A binder at this site has to satisfy two kinds of surface at once: an exposed strand that mixes greasy side chains with backbone hydrogen-bonding groups, and a polar helix beside it. Covering the first sheds water profitably, while covering the second requires replacing the hydrogen bonds that water provided. The target is a TF-B3 domain-containing protein from Corchorus, possibly just one domain of it, and the binder is an antibody Fv. All structures and binding outcomes here are computed, not measured.

Target: MALCSKIIEHDDTGRYLTINQIYTEPFPSAAASGKLRVEDNNGIVWILSYRVKSGGTRVFSGDWPRFVQNYKVKAGNTIVIGMNGTGSTDHKIEVM

Starting design: VH: QVQLVQSGAEVKKPGASVKVSCKASGYTFTDYLIHWVRQAPGQGLEWMGWINPKRGNTNYTQMFQGRVTMTRDTSISTAYMEVSRLRSDDTAVYYCARGSLTPSSIYTLDVWGKGTTVTVSS VL: QSALTQPPSASGSPGQSVTISCTGTSSDIGDNNYISWYQQHPGKAPKLMIYEVSKRPSGVPDRFSGSKSGNTASLTVSGLQAEDEADYYCSSSVPNFTSVFGGGTKLTVL

Folding the sequences together gives this model.
Amino acid sequence: MALCSKIIEHDDTGRYLTINQIYTEPFPSAAASGKLRVEDNNGIVWILSYRVKSGGTRVFSGDWPRFVQNYKVKAGNTIVIGMNGTGSTDHKIEVM
Amino acid sequence: QVQLVQSGAEVKKPGASVKVSCKASGYTFTDYLIHWVRQAPGQGLEWMGWINPKRGNTNYTQMFQGRVTMTRDTSISTAYMEVSRLRSDDTAVYYCARGSLTPSSIYTLDVWGKGTTVTVSS
Amino acid sequence: QSALTQPPSASGSPGQSVTISCTGTSSDIGDNNYISWYQQHPGKAPKLMIYEVSKRPSGVPDRFSGSKSGNTASLTVSGLQAEDEADYYCSSSVPNFTSVFGGGTKLTVL
């Protein structure tokens, strides 16, 4: 089940990913900041530092620039973070 | 402590297949990728691909698509690499090496096996 | 995709420093921090000397150092010793978790 998604903009391909479209609250947790472990389709675990801003925007950092570089994420791609049913982490990340 | 122990040398004829094993010890096998790298006599290192032992999925360099198969048996912490339709230019030392599943280490091959010499000759 | 270019050889006298270059594109080197260096003695497996451009694994002497400027990564070996005579390979990760090695540099200690 998807918990958030974004169609990537140019500004997202640097240090920060900002996401406004949140399908399920609380996300990533009840805490306003922390670390989120996400598993990709190859089983690689990425650690995204996050902060929830007033107004509900989630800002991700940490491993995000490395993820962008590894998958050549560019404007127009879609990022989805959702529940990871049988993986090694509670959450998964996909690039579409 | 942390070790990758590879199977012994192989001599094969062109057209045959070879399967090299790589037994891991001293760490949790399913927490790391296993990469395969080969080196022809007098030549440099050539990355072949990796397997994620937890999922069993693989990623091969384009040159080896269709001829290489990487597998594993998690019950005995062993990875395998098989090259089919061998040619004389497949003569090389074949290394296994581990890389982490985390971004800081997945490109870092910190433990290597000692290599398996595969000779392909008529 | 792009090959990493290393000089085929380098040399230095004991006690001196030598720098081995590894040149690629902006995607392979310039904008990429997943760059490693490996040492290989004849008949032996490669050994990781440097990772993430400049980090040393435990057990690697601090006379081995790595750096990057523009599209060139560099390995510097200072205080050269006879046992440093070996082949040295850079590597870079490319998209989709693939790796590429440079062609290698034979370091001779004179």

Numbering runs sequentially along each chain, without an antibody scheme. Binder residues are marked heavy or light, and all others belong to the target. Initially the heavy chain meets the turn and strand from Glu39 to Trp46, while the light chain mostly faces the helix around Arg66 and Asn70. Each step is compared with the baseline, the best design so far, and its mutations are kept only if it ranks higher.

Step 1 changes light asparagine 33 to serine, light glutamate 52 to tyrosine and light phenylalanine 97 to tryptophan. The design ranks lower. Light Glu52 had formed a salt bridge with Arg66, and light Phe97 had nestled among Ile44, Trp46 and Tyr71. Lost charge or added bulk could be responsible, but the variant has no reliable pose to inspect.

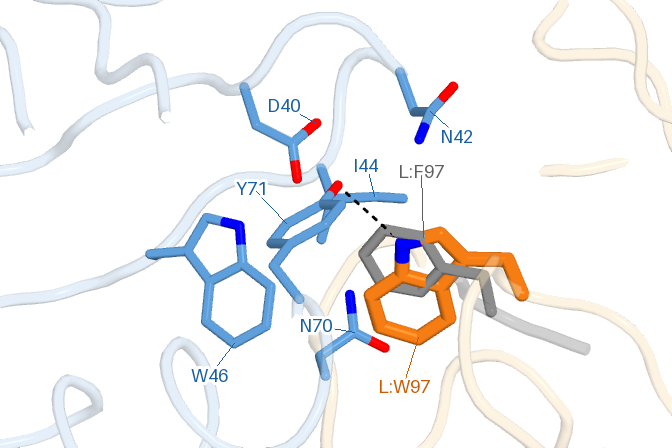
Light phenylalanine 97 to tryptophan near target Ile44, Trp46 and Tyr71, with the old side chain gray, the new orange and the target blue. Each close-up shows one of several predicted models, with close polar atoms joined by dashes; the description keeps to bonds found in a majority of the models.

Step 2 takes heavy arginine 55 and heavy asparagine 57 to threonine, and heavy leucine 101 to tryptophan. Predicted affinity decreases sharply, and the model cannot place the binder confidently. Threonine probably cannot replace heavy Arg55's salt bridge to Glu39 or heavy Asn57's hydrogen bond to the Asn42 backbone.

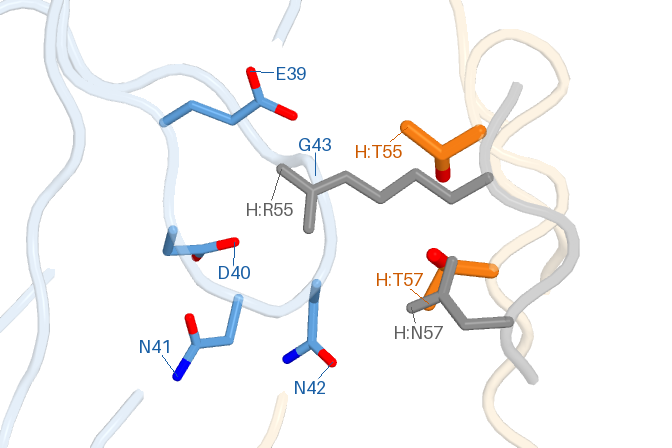
Heavy arginine 55 and asparagine 57 to threonine, with target Glu39 through Gly43.

Step 3 combines heavy leucine 33 to glutamate, heavy asparagine 57 to alanine and heavy leucine 101 to valine. This is computed to be strongly unfavorable. No dependable pose emerges, but glutamate puts a charge where leucine touched the oily Ile44, and alanine has no side-chain group to bond with Asn42.

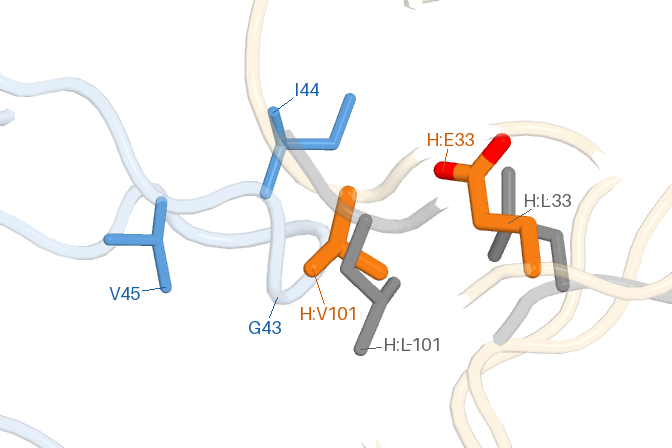
Heavy leucine 101 to valine and leucine 33 to glutamate, with target Gly43, Ile44 and Val45.

Step 4 makes heavy threonine 102 to methionine, heavy proline 103 to tyrosine and light valine 94 to leucine. The result ranks much higher and becomes the baseline. Methionine covers Val45 and Ile47, where threonine only grazed Val45. Tyrosine keeps proline's contacts with Trp46 and Arg66, adds Ile44 and hydrogen-bonds to Asn70. It also pairs with the Val45 backbone, plausibly because it has the amide hydrogen that proline lacks. Light Leu94 stays peripheral, so the heavy mutations probably matter more, though neither is tested alone.

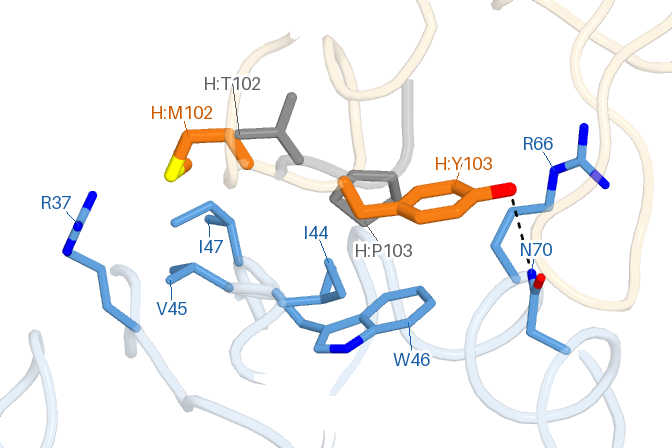
Heavy proline 103 to tyrosine and threonine 102 to methionine, with target Ile44 through Ile47, Arg66 and Asn70.

With heavy asparagine 57 to histidine and light phenylalanine 97 to lysine, step 5 is far less likely to bind, by the model. Histidine touches Asn42 but loses the hydrogen bonds to it. Lysine abandons the patch that phenylalanine covered, as might be expected of a charge that prefers water.

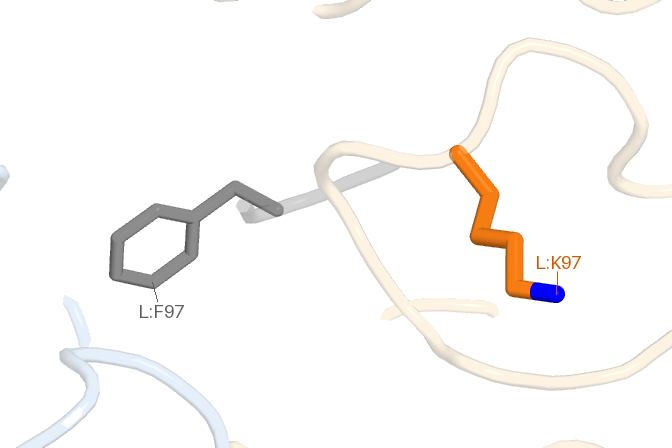
Light phenylalanine 97 to lysine, with the old binder laid onto the new pose and no target residue near enough to draw.

Step 6 brings heavy methionine 102 to isoleucine, heavy leucine 109 to phenylalanine and light tyrosine 34 to asparagine. It is superior by the score, and all three mutations carry forward. The contacts do not explain why. Isoleucine only brushes the strand, heavy 109 has no stable contact either way, and light Asn34 gives up tyrosine's hold on Asp63 and Arg66.

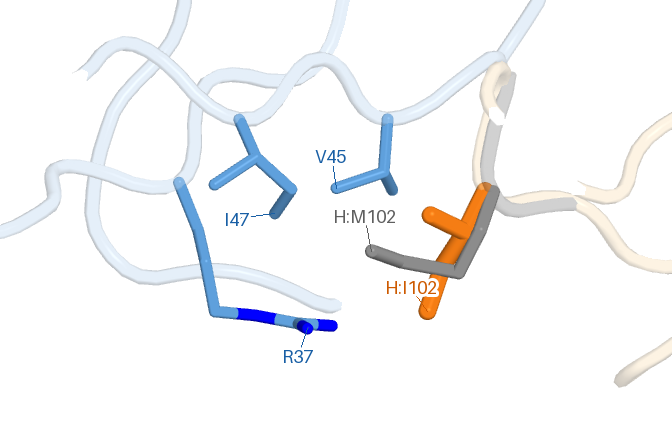
Heavy methionine 102 to isoleucine, with target Arg37, Val45 and Ile47.

Step 7 changes heavy lysine 54 to arginine, light aspartate 31 to asparagine and light asparagine 96 to lysine. Predicted affinity is essentially unchanged. The backbone bonds from light 31 to Arg66 and light 96 to Asn70 survive, and heavy 54 remains marginal. Light Lys96 trades a hydrogen bond with Lys72 for like-charge proximity, perhaps offset by new light-chain contacts with Gln69.

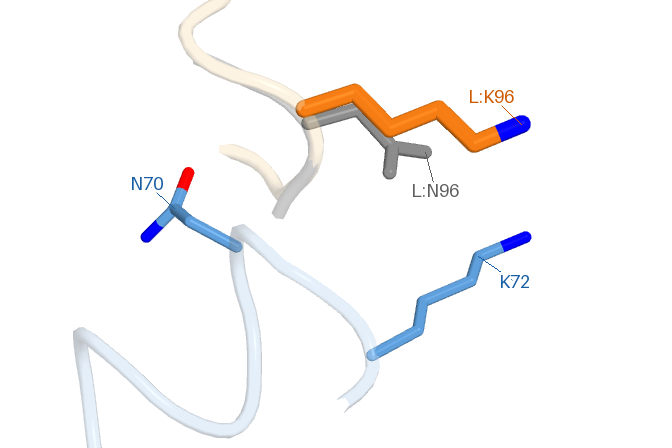
Light asparagine 96 to lysine, with target Asn70 and Lys72.

In step 8, heavy leucine 33 to tryptophan, heavy arginine 55 to asparagine and light asparagine 96 to serine are together computed to be unfavorable. Tryptophan reaches Ile44, but the shorter, neutral heavy Asn55 loses the Glu39 salt bridge, and neighboring heavy Trp50 and Asn57 loosen their hold on Asn42. Serine also drops the bond to Lys72.

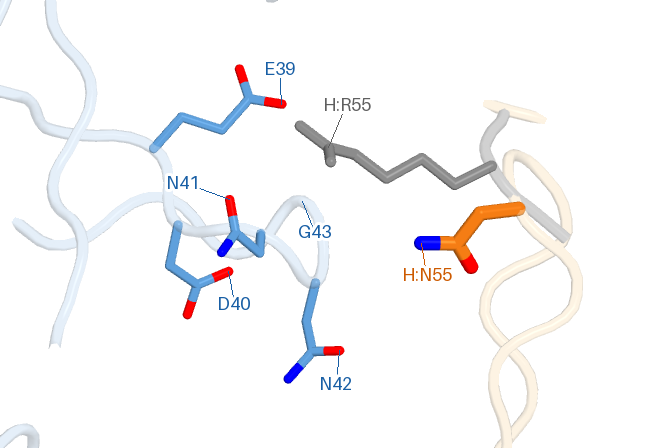
Heavy arginine 55 to asparagine, with target Glu39 through Gly43.

Step 9 pairs heavy arginine 55 to tyrosine with heavy leucine 101 to phenylalanine and ranks far lower. It removes the charge facing Glu39 and enlarges a residue whose backbone pairs with Val45. Without a trustworthy pose, the two effects cannot be separated.

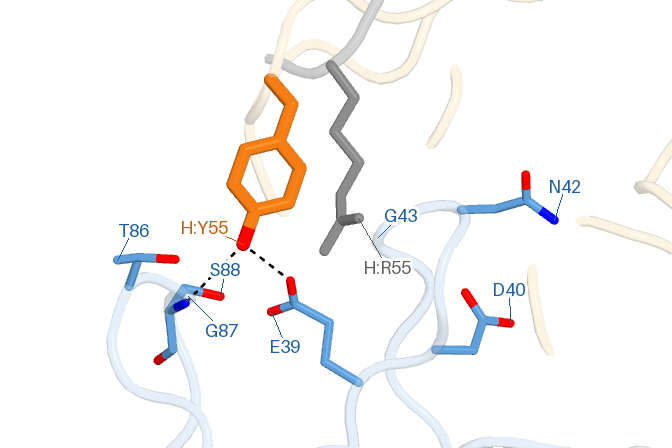
Heavy arginine 55 to tyrosine, with target Glu39, Asp40, Asn42 and Gly43.

Step 10 uses heavy leucine 33 to tryptophan, heavy arginine 55 to tyrosine and light serine 27 to tyrosine. Predicted affinity decreases. Heavy Tyr55 offers Glu39 a neutral hydrogen bond in place of the salt bridge and no longer binds the Asn41 backbone. New contacts from heavy Trp33 to Ile44 and from light Tyr27 to the helix apparently do not compensate. Since a pose survives here, heavy Phe101 may have added to the damage in step 9.

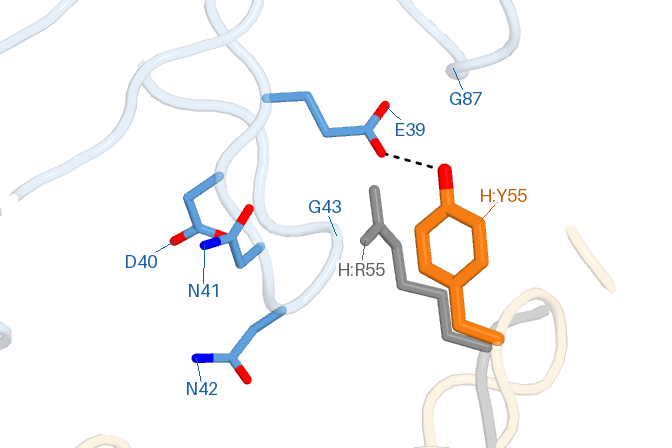
Heavy arginine 55 to tyrosine, with target Glu39, Asn41 and Gly43.

Step 11, heavy isoleucine 106 to proline with light asparagine 32 to glutamine, is markedly inferior by the score. Heavy 106 loses Ile44 and light 32 loses Arg66, so both strand and helix are less covered. Proline may also distort the heavy loop.

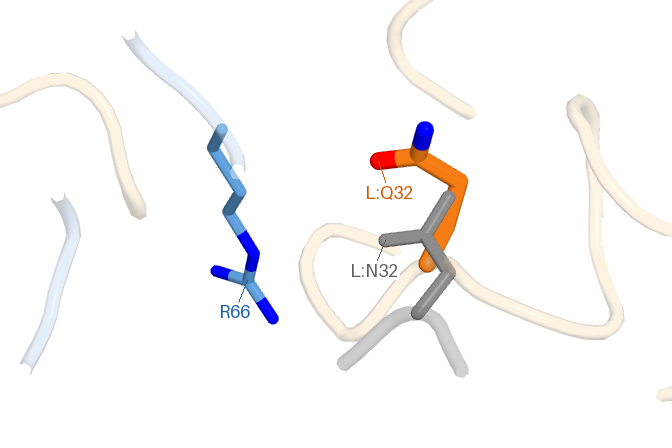
Light asparagine 32 to glutamine, with target Arg66.

Step 12 changes heavy glycine 99 to methionine, heavy isoleucine 102 to threonine and light aspartate 31 to tyrosine. The design is much less likely to bind, by the model, and its placement is uncertain. Glycine made no steady contact, but a side chain there could crowd the loop, while threonine makes the surface facing Val45 and Ile47 more polar.

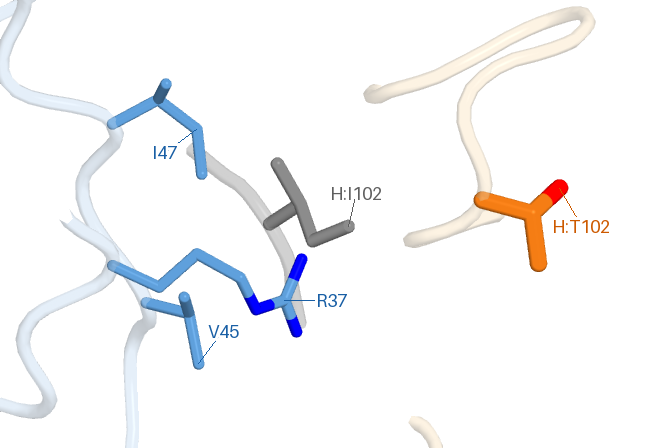
Heavy isoleucine 102 to threonine, laid onto the earlier pose, with target Arg37, Val45 and Ile47.

Step 13 combines heavy tyrosine 103 to aspartate, light aspartate 31 to isoleucine and light phenylalanine 97 to leucine. It ranks much lower and yields no convincing complex. One plausible cause is the small, charged aspartate replacing a ring that lay against Ile44 and Trp46.

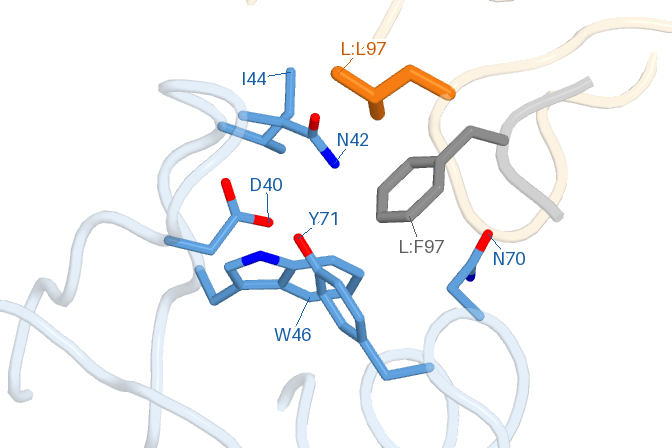
Light phenylalanine 97 to leucine, laid onto the earlier pose, with target Ile44, Trp46 and Asn70.

For step 14, heavy asparagine 52 to histidine and light serine 27 to aspartate leave the ranking about level. Histidine shifts a hydrogen bond from the backbone of Asn42 to that of Gly43. Aspartate adds a bond to Gln69, while heavy Trp50 slips off Asn42. These look like even trades.

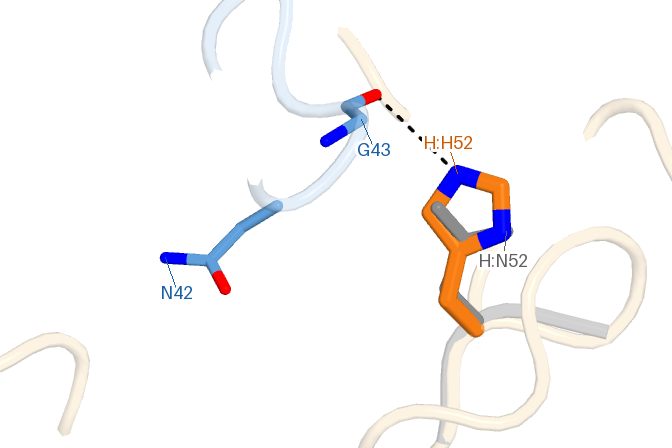
Heavy asparagine 52 to histidine, with target Asn42 and Gly43.

Step 15 makes heavy leucine 101 to glutamine, heavy isoleucine 102 to valine and heavy tyrosine 103 to threonine. Predicted affinity decreases steeply, with no settled pose. This segment had paired with the Val45 backbone, and its smaller or more polar side chains probably support that arrangement poorly.

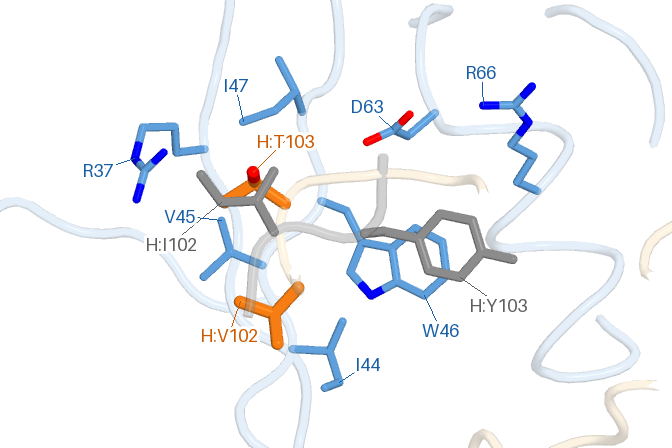
Heavy tyrosine 103 to threonine and isoleucine 102 to valine, with target Ile44 through Ile47 and Arg66.

Step 16 changes light asparagine 34 to tyrosine and light phenylalanine 97 to leucine. The pair is computed to be favorable and enters the baseline. The restored tyrosine lies against Arg66 and hydrogen-bonds to it and Asp63. Leucine gives up Trp46 and Tyr71 but holds Ile44 and Asn70 and touches Asn42. Light Pro95 and Asn96 engage Asn70 more closely as heavy Tyr103 releases it. Leucine is evidently acceptable here, which points to the other mutations in step 13.

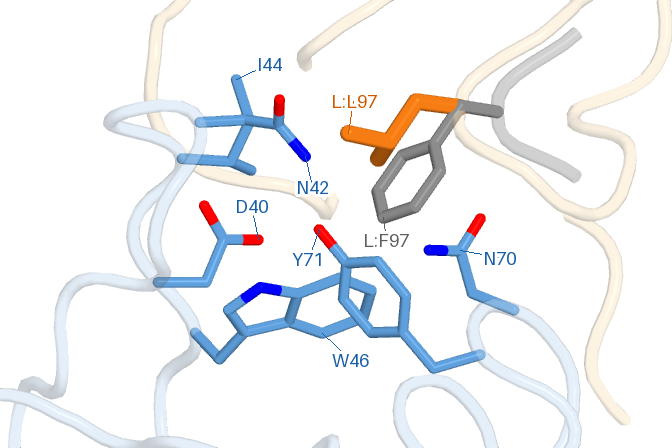
Light phenylalanine 97 to leucine, with target Asn42, Ile44, Trp46 and Asn70.

Step 17 takes heavy arginine 55 to lysine, heavy leucine 101 to valine and light leucine 97 to phenylalanine. It is far inferior by the score. Lysine keeps the Glu39 salt bridge but loses Asn41 and Asn42, and valine no longer pairs with the Val45 backbone. Phenylalanine regains Trp46 and served in earlier baselines, so the heavy mutations are the likelier cause.

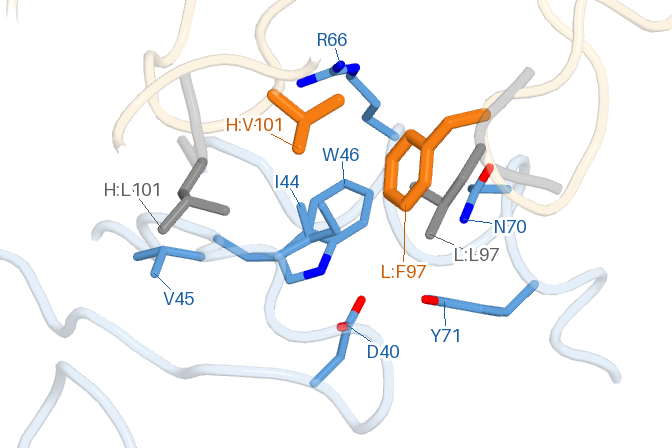
Light leucine 97 to phenylalanine and heavy leucine 101 to valine, with target Ile44, Val45, Trp46 and Asn70.

Step 18, heavy isoleucine 102 to phenylalanine with light leucine 97 to valine, ranks lower. The ring spreads beyond Ile47 onto Arg37 and Val45, but valine seems too short to reach Asn42, Ile44 and Asn70. Light Tyr34 also loses its hydrogen bond to Arg66.

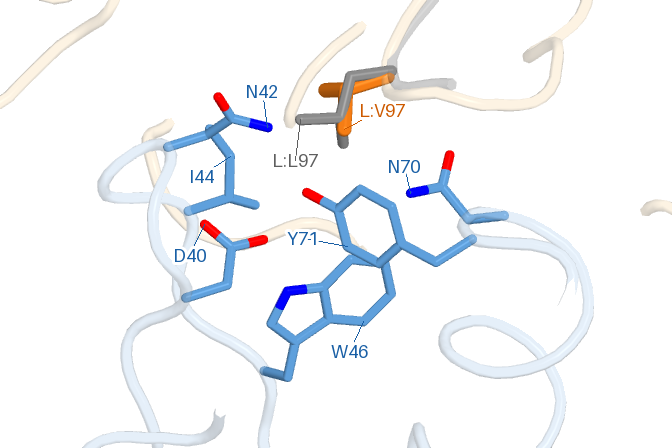
Light leucine 97 to valine, with target Asn42, Ile44 and Asn70.

The best design comes from step 16. It ranks far higher than the start and has a confidently predicted interface, carrying heavy Ile102, Tyr103 and Phe109 and light Leu94 and Leu97.

Final design: VH: QVQLVQSGAEVKKPGASVKVSCKASGYTFTDYLIHWVRQAPGQGLEWMGWINPKRGNTNYTQMFQGRVTMTRDTSISTAYMEVSRLRSDDTAVYYCARGSLIYSSIYTFDVWGKGTTVTVSS VL: QSALTQPPSASGSPGQSVTISCTGTSSDIGDNNYISWYQQHPGKAPKLMIYEVSKRPSGVPDRFSGSKSGNTASLTVSGLQAEDEADYYCSSSLPNLTSVFGGGTKLTVL

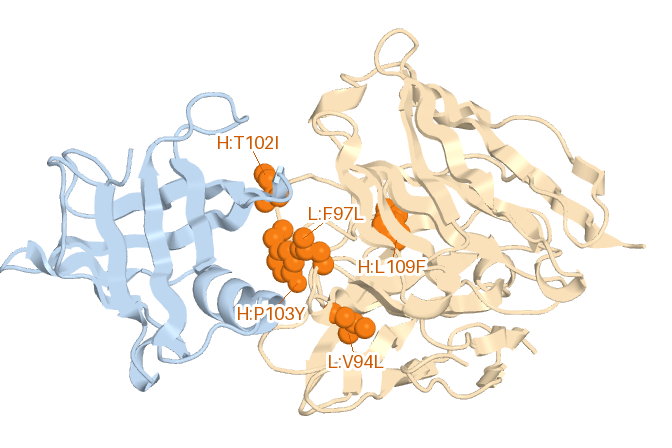
The final complex, with the target pale blue, the binder pale orange and side chains that differ from the start as orange spheres.

The predictions favor a binder that pairs its backbone with Val45 and covers the surrounding hydrophobic surface: leucine at heavy 101, a nonpolar residue at heavy 102, tyrosine at heavy 103 and isoleucine at heavy 106. At the turn, they favor heavy Arg55, which offers both charge and hydrogen bonds, and heavy Asn57 facing Asn42. On the light chain, they favor leucine or phenylalanine at 97, between Ile44 and Asn70, with Tyr34 a good partner for Asp63 and Arg66. Although the mutations always came in groups, the pattern argues against replacing heavy Arg55, Asn57 or Leu101, putting charges against the greasy patch, or shrinking heavy 103 or light 97 until they cannot reach it.